Minibinder mutations against a pentatricopeptide repeat protein

The target is a pentatricopeptide repeat-containing protein from Rosales.

Target sequence: MSCSTLIIQGNSVLPRNLNPKSKNLIHSNRRRREVISVLQKCKHINQLRSLHAKILRNAQEQDPFIVFELLRLCSKNNFIDYAYNIFRTVRTPNVYLYTALIDGFVFNGLYFDGFRLYCLMVDDSIVPDNYAVTSVLKACGFQLGLKQGREIHGQLWIS

Starting binder sequence: EPMTPEELISKYLTGPTEGTLEQYQALLKWVEENMTPGDDNLNFAHEMLKIRVEQAKEAEAAQ

The predicted pose of the binder on its target:
Amino acid sequence: MSCSTLIIQGNSVLPRNLNPKSKNLIHSNRRRREVISVLQKCKHINQLRSLHAKILRNAQEQDPFIVFELLRLCSKNNFIDYAYNIFRTVRTPNVYLYTALIDGFVFNGLYFDGFRLYCLMVDDSIVPDNYAVTSVLKACGFQLGLKQGREIHGQLWIS
Amino acid sequence: EPMTPEELISKYLTGPTEGTLEQYQALLKWVEENMTPGDDNLNFAHEMLKIRVEQAKEAEAAQ
Repeated sequence: MSCSTLIIQGNSVLPRNLNPKSKNLIHSNRRRREVISVLQKCKHINQLRSLHAKILRNAQEQDPFIVFELLRLCSKNNFIDYAYNIFRTVRTPNVYLYTALIDGFVFNGLYFDGFRLYCLMVDDSIVPDNYAVTSVLKACGFQLGLKQGREIHGQLWIS
Repeated sequence: EPMTPEELISKYLTGPTEGTLEQYQALLKWVEENMTPGDDNLNFAHEMLKIRVEQAKEAEAAQ
């Protein structure tokens, strides 16, 4: 083996732009994007459970972006009980995770559970945005019906 | 009654309505102009919007 097989360094050697930390970040981001892409194609609960098991085996269940997308997918596809079970495993849910789950409960007609989740978000000192507030107010109107709505309205007029 | 950027971010990240590539790009730009290291919510939105922009670009390329 002779050193003469080496390429002349100045012009023909590409600089290595990636240190080990940058390379690991690129691989982690690619894997994250790949998992999220597969999640978005799931249409059935069995596919979802299989992918969730892969996420657990690959130790990806602590990735907040994967967990958010998994929960959002469950909520949109009427797997709301499954979504809630996943939510309970999240140590520090953010406003978007709460909002996605609240939307899921409200969309599935589980208005009281949506309201309870909103209260839990506030109790955890997570400030709701106006989108989340609007979803909860719609749920309160539907769940309580006209009777409680009339009581709130009447209280405003009496005072 | 125009929604604020924060409300639009929440709507398109959490709700059932998908944004367009242009909408995601505008929100991504807004987040990059307004995020700080301590704002965990905007930092999360930043990463999710980057993913949404890439997915929307792939969808347009497949047309």

All structures and binding changes described here come from computation, not experiment.

Trial 1. Problem: What does N41W, in helix 3 of the starting binder, do?

Solution: Predicted binding is much weaker. N41 lies against target V95 and Y96, whereas tryptophan keeps only Y96 and the binder shifts, suggesting the ring is too bulky here. The starting design remains the baseline.

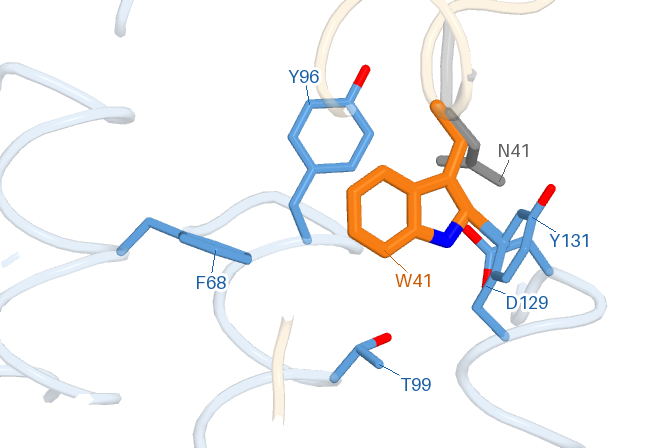
N41W near target Y96 and T99, with the old binder overlaid on the new pose (old side chain gray, new orange, target residues blue). These views use one predicted model apiece and draw its polar contacts as dashes; a bond that most other predictions lack is treated as absent in the text.

Trial 2. Problem: How does F44V, in helix 3, fare?

Solution: Predicted affinity falls sharply. F44 nestles among target P64, F65, F68 and Y96, and with valine the binder cannot be placed reliably. Valine is probably too small for this aromatic patch, and F44 stays.

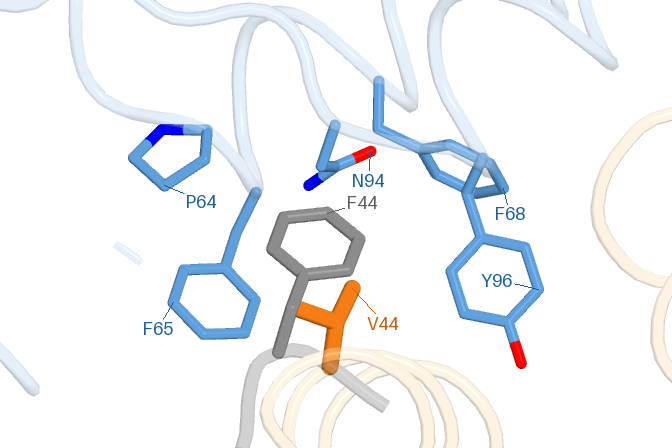
F44V with target P64, F65, F68 and Y96.

Trial 3. Problem: What follows from T14L, in helix 1?

Solution: A large predicted loss. T14 touches target F68, Y96, T99 and A100. Leucine trades Y96 for target Y131, while binder M48 picks up target E69. The site seems too tight for leucine, which is discarded.

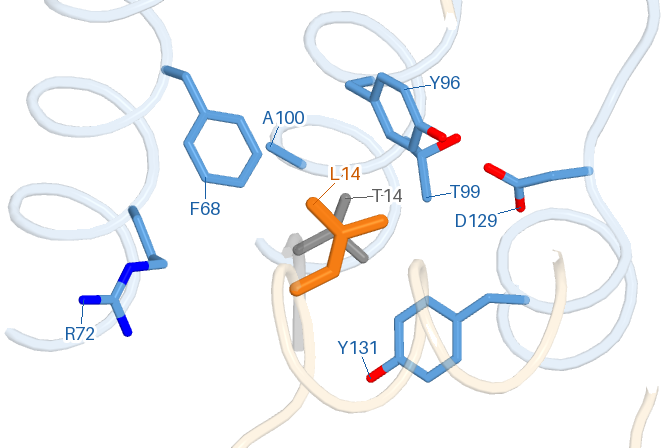
T14L among target F68, Y96, T99, A100 and Y131.

Trial 4. Problem: What is the effect of M48T, in helix 3?

Solution: Computed binding is about the same, and the baseline stands. Methionine rests on target F65 and F68, while threonine makes no consistent contact. The contacts do not explain this tolerance.

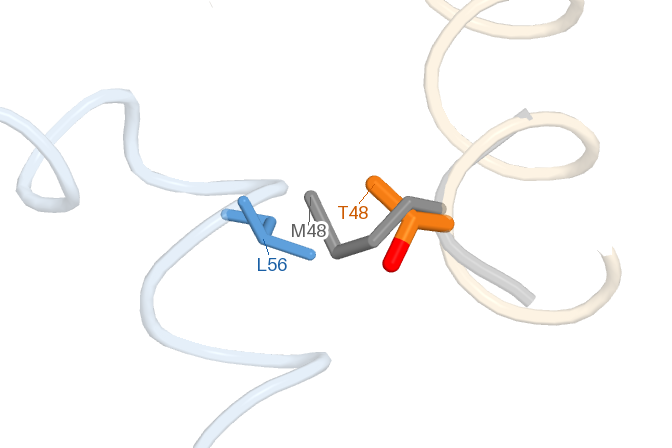
M48T and target L56, with the old binder overlaid on the new pose.

Trial 5. Problem: What do M48I and Q55Y do together in helix 3?

Solution: Predicted affinity hardly moves, so neither is kept. Isoleucine preserves the hydrophobic contact with target F65 and F68, and tyrosine replaces glutamine's hydrogen bond to target Q40 with packing. Their separate effects are unknown.

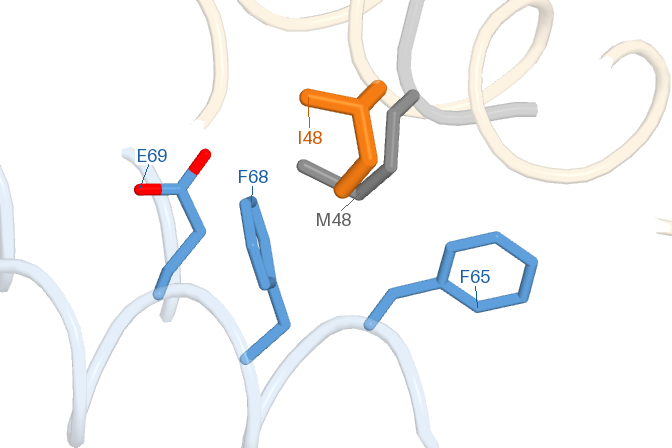
M48I beside target F65, F68 and E69.

Trial 6. Problem: How does I9M, in helix 1, compare with the baseline?

Solution: Computed binding goes down. The side chain moves from target Y96 to Y131 as the binder shifts. New contacts form elsewhere, but binder E7 and S10 lose their hydrogen bonds to target N130 and D129. Branched isoleucine may position the helix better, and it stays.

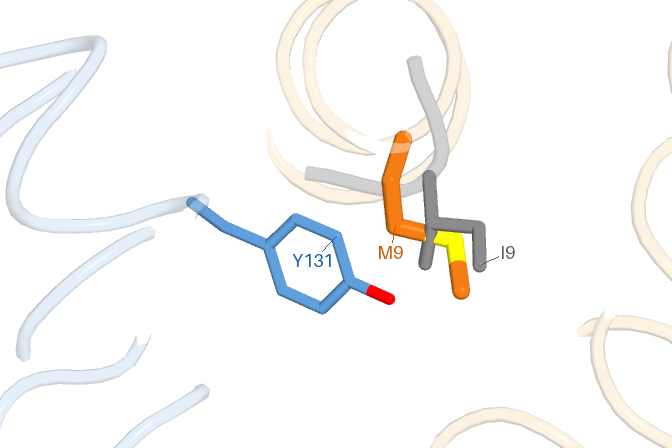
I9M and target Y131, with the old binder overlaid on the new pose.

Trial 7. Problem: What happens with the loop mutation E18D?

Solution: Predicted binding is stronger. Glutamate forms a salt bridge with target K76, and aspartate pairs with target R72 as well. The shorter side chain may hold its charge better between these basic residues. E18D joins the baseline.

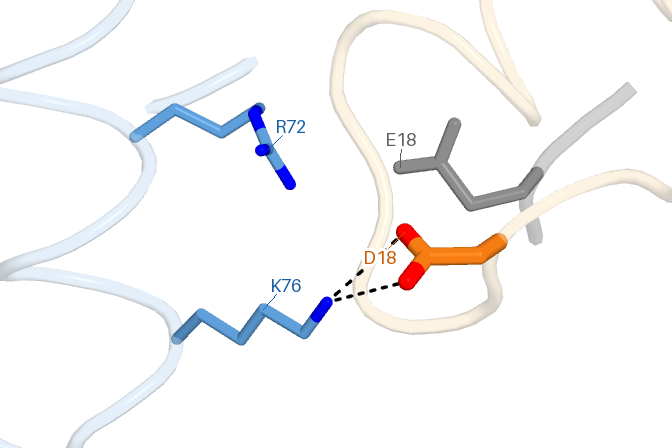
E18D with target R72 and K76.

Trial 8. Problem: What comes of combining T14I in helix 1 with N41A in helix 3?

Solution: Predicted affinity falls steeply, and both are dropped. T14 and N41 both touched target Y96 and nearby residues, but the mutant has no dependable binding geometry. Crowding at 14, lost packing at 41, or both could be responsible.

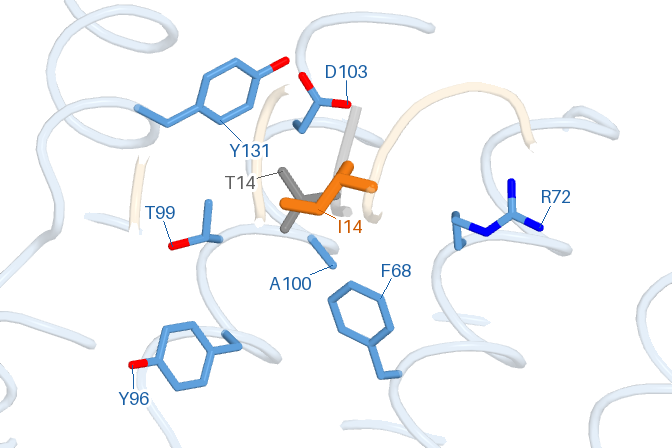
T14I near target F68, Y96, T99 and A100.

Trial 9. Problem: How does the binder respond to L13Y, in helix 1?

Solution: Computed binding goes far down, so L13 stays. Leucine only grazes target F68 and R72, whereas tyrosine packs against F68 and has a backbone hydrogen bond to R72. Binder T14, G15 and P16 also gain contacts, leaving the loss unexplained.

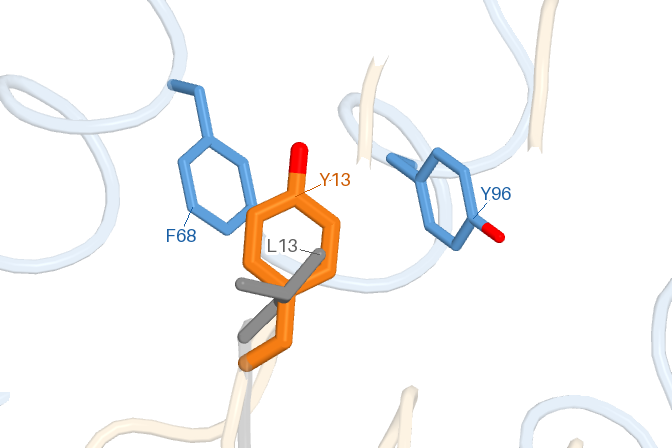
L13Y with target F68 and Y96.

Trial 10. Problem: What does M48K do in helix 3?

Solution: It brings a large predicted loss and is rejected. Methionine covered target F65 and F68, and with lysine no reliable arrangement emerges. Since threonine and isoleucine were tolerated, the likely difficulty is a charge on this hydrophobic surface.

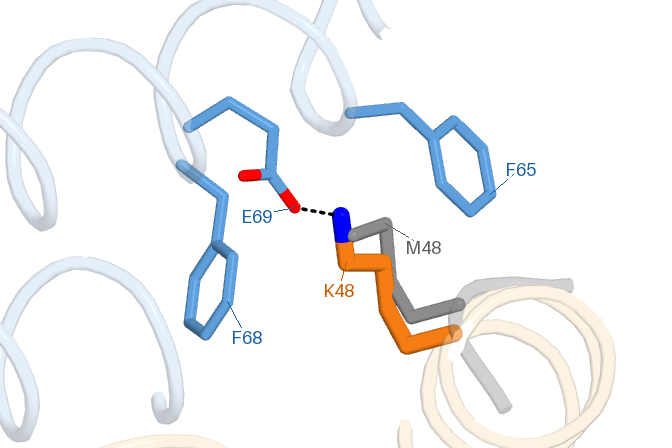
M48K beside target F65, F68 and E69.

Trial 11. Problem: How does T14A, in helix 1, fare?

Solution: Predicted affinity rises. Alanine retains threonine's contacts with target Y96, T99 and A100, though not F68 in this model. A methyl group probably fits this close approach without burying a hydroxyl. T14A is carried forward.

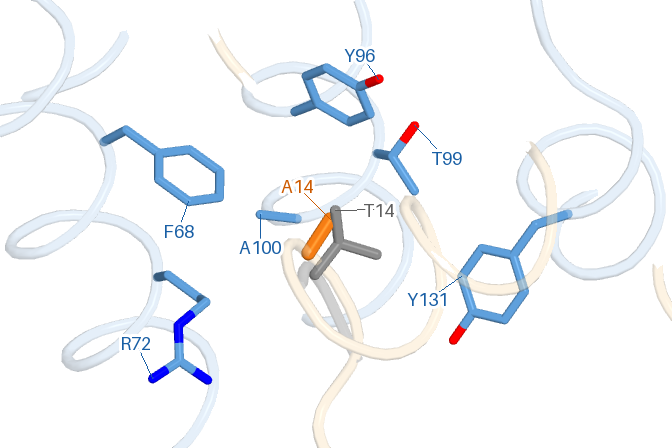
T14A among target F68, Y96, T99 and A100.

Trial 12. Problem: What results from E1D at the N-terminus together with the loop mutation P16R?

Solution: A predicted gain, and both enter the baseline. Proline only brushed target K76, D103 and Y131. The long, polar arginine lies along target K76, D103 and F107, hydrogen bonding to N78 and the backbone of S75 and K76, although binder D18 loses its bridge to target R72. Position 1 has no stable contact either way, so P16R is the likelier cause, but it is not tested alone.

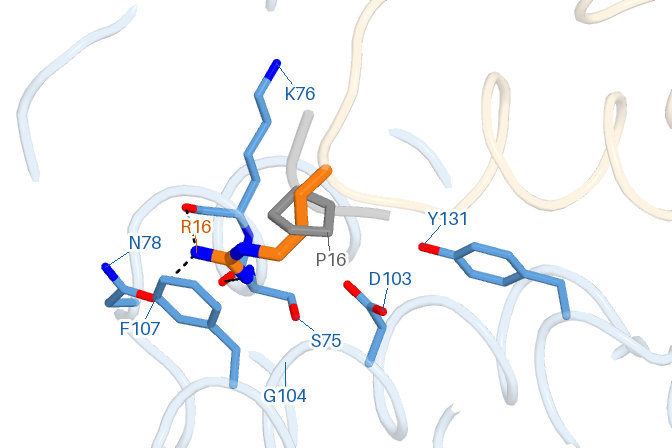
P16R with target S75, K76, N78, D103 and F107.

Trial 13. Problem: What happens when R16K in the loop accompanies F44Y in helix 3?

Solution: Predicted binding is weaker, and neither is kept. Lysine holds target K76 and F107 but lacks arginine's hydrogen bonds to S75 and N78. Tyrosine keeps phenylalanine's packing and adds a hydrogen bond to the target's P64 backbone. Binder D18 regains target R72, while binder E47 loses a salt bridge to target R32. Lysine's reduced hydrogen bonding may matter, but either mutation could be at fault.

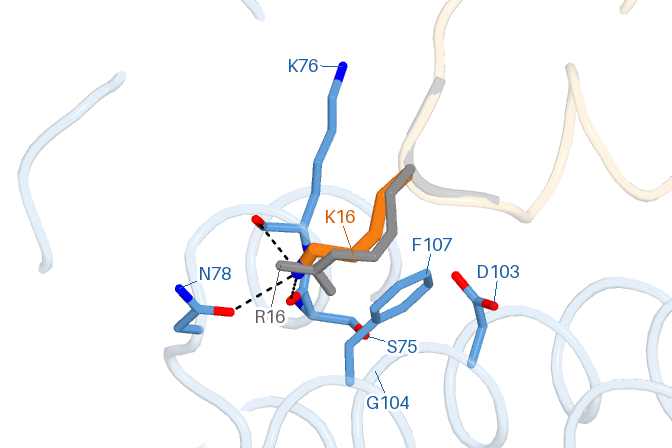
R16K with target S75, K76, N78, D103 and F107.

Trial 14. Problem: What does N41W do in helix 3 of the current baseline?

Solution: Computed binding goes down, so N41 stays. Tryptophan now keeps asparagine's contacts with target V95 and Y96 and adds hydrogen bonding to Y96, yet binder E54 loses its salt bridge to target R33. Accommodating the ring may disturb the helix's far end.

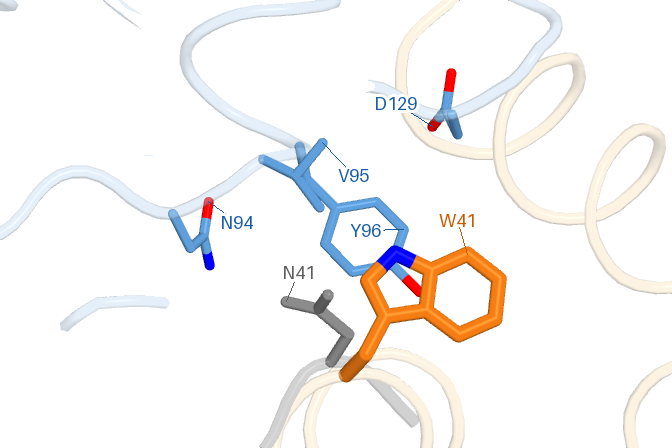
N41W near target N94, V95, Y96 and D129.

Trial 15. Problem: What is the effect of A14Y, in helix 1?

Solution: Predicted affinity falls greatly, and alanine is retained. Tyrosine touches target F68, Y96 and Y131 but gives up T99 and A100. Despite new polar contacts elsewhere, binder E7, I9 and S10 lose contacts with target N130, Y96 and D129, respectively. The ring plausibly pries helix 1 away.

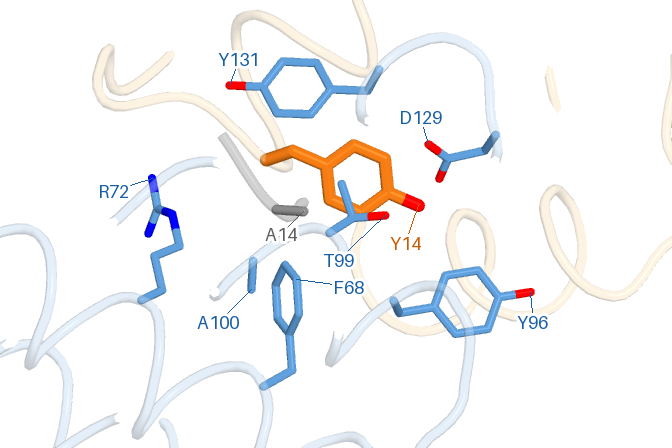
A14Y among target F68, Y96, T99, A100 and Y131.

Trial 16. Problem: How does L13I, in helix 1, compare with the baseline?

Solution: Predicted binding is essentially unchanged, so L13 remains. Isoleucine keeps the backbone hydrogen bond that leucine now makes to target R72. It gains contact with target F68 as binder A14 loses it, perhaps an even exchange.

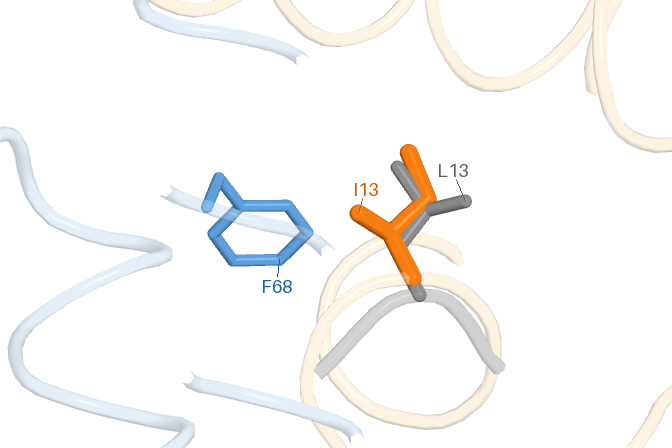
L13I beside target F68.

The best design carries E1D, T14A, P16R and E18D. Its predicted binding is much stronger than the starting binder's, and its interface is modelled with confidence.

Final binder sequence: DPMTPEELISKYLAGRTDGTLEQYQALLKWVEENMTPGDDNLNFAHEMLKIRVEQAKEAEAAQ

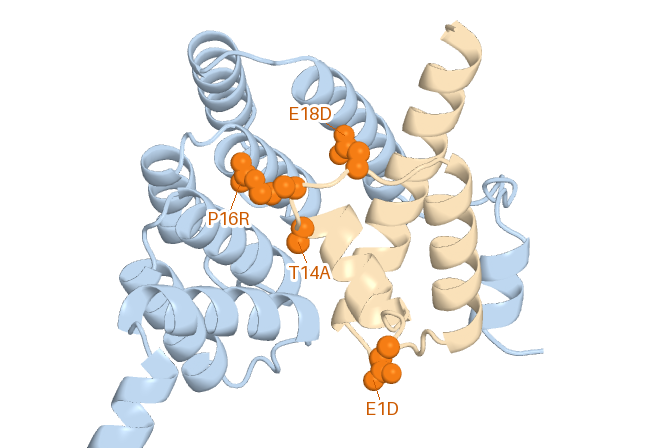
The final complex, with the target pale blue, the binder pale orange and the side chains changed by E1D, T14A, P16R and E18D as orange spheres.

The predictions favor a binder that covers the target's aromatic F65, F68 and Y96 without crowding them. On the binder, that means phenylalanine at 44, a very small side chain at 14, isoleucine at 9, the compact asparagine at 41 and an uncharged residue at 48.

Around this core they favor polar partners: aspartate at 18 for target K76 and, probably, arginine at 16 for target S75, K76 and N78. Binder E7 and S10 hydrogen bond to target N130 and D129, and binder E47, R52 and E54 pair with target R32, E69 and R33, though these positions are untested.

They disfavor bulk at binder position 14, tryptophan at 41, valine at 44, lysine at 48, tyrosine at 13 and methionine at 9, even where the mutation adds contacts.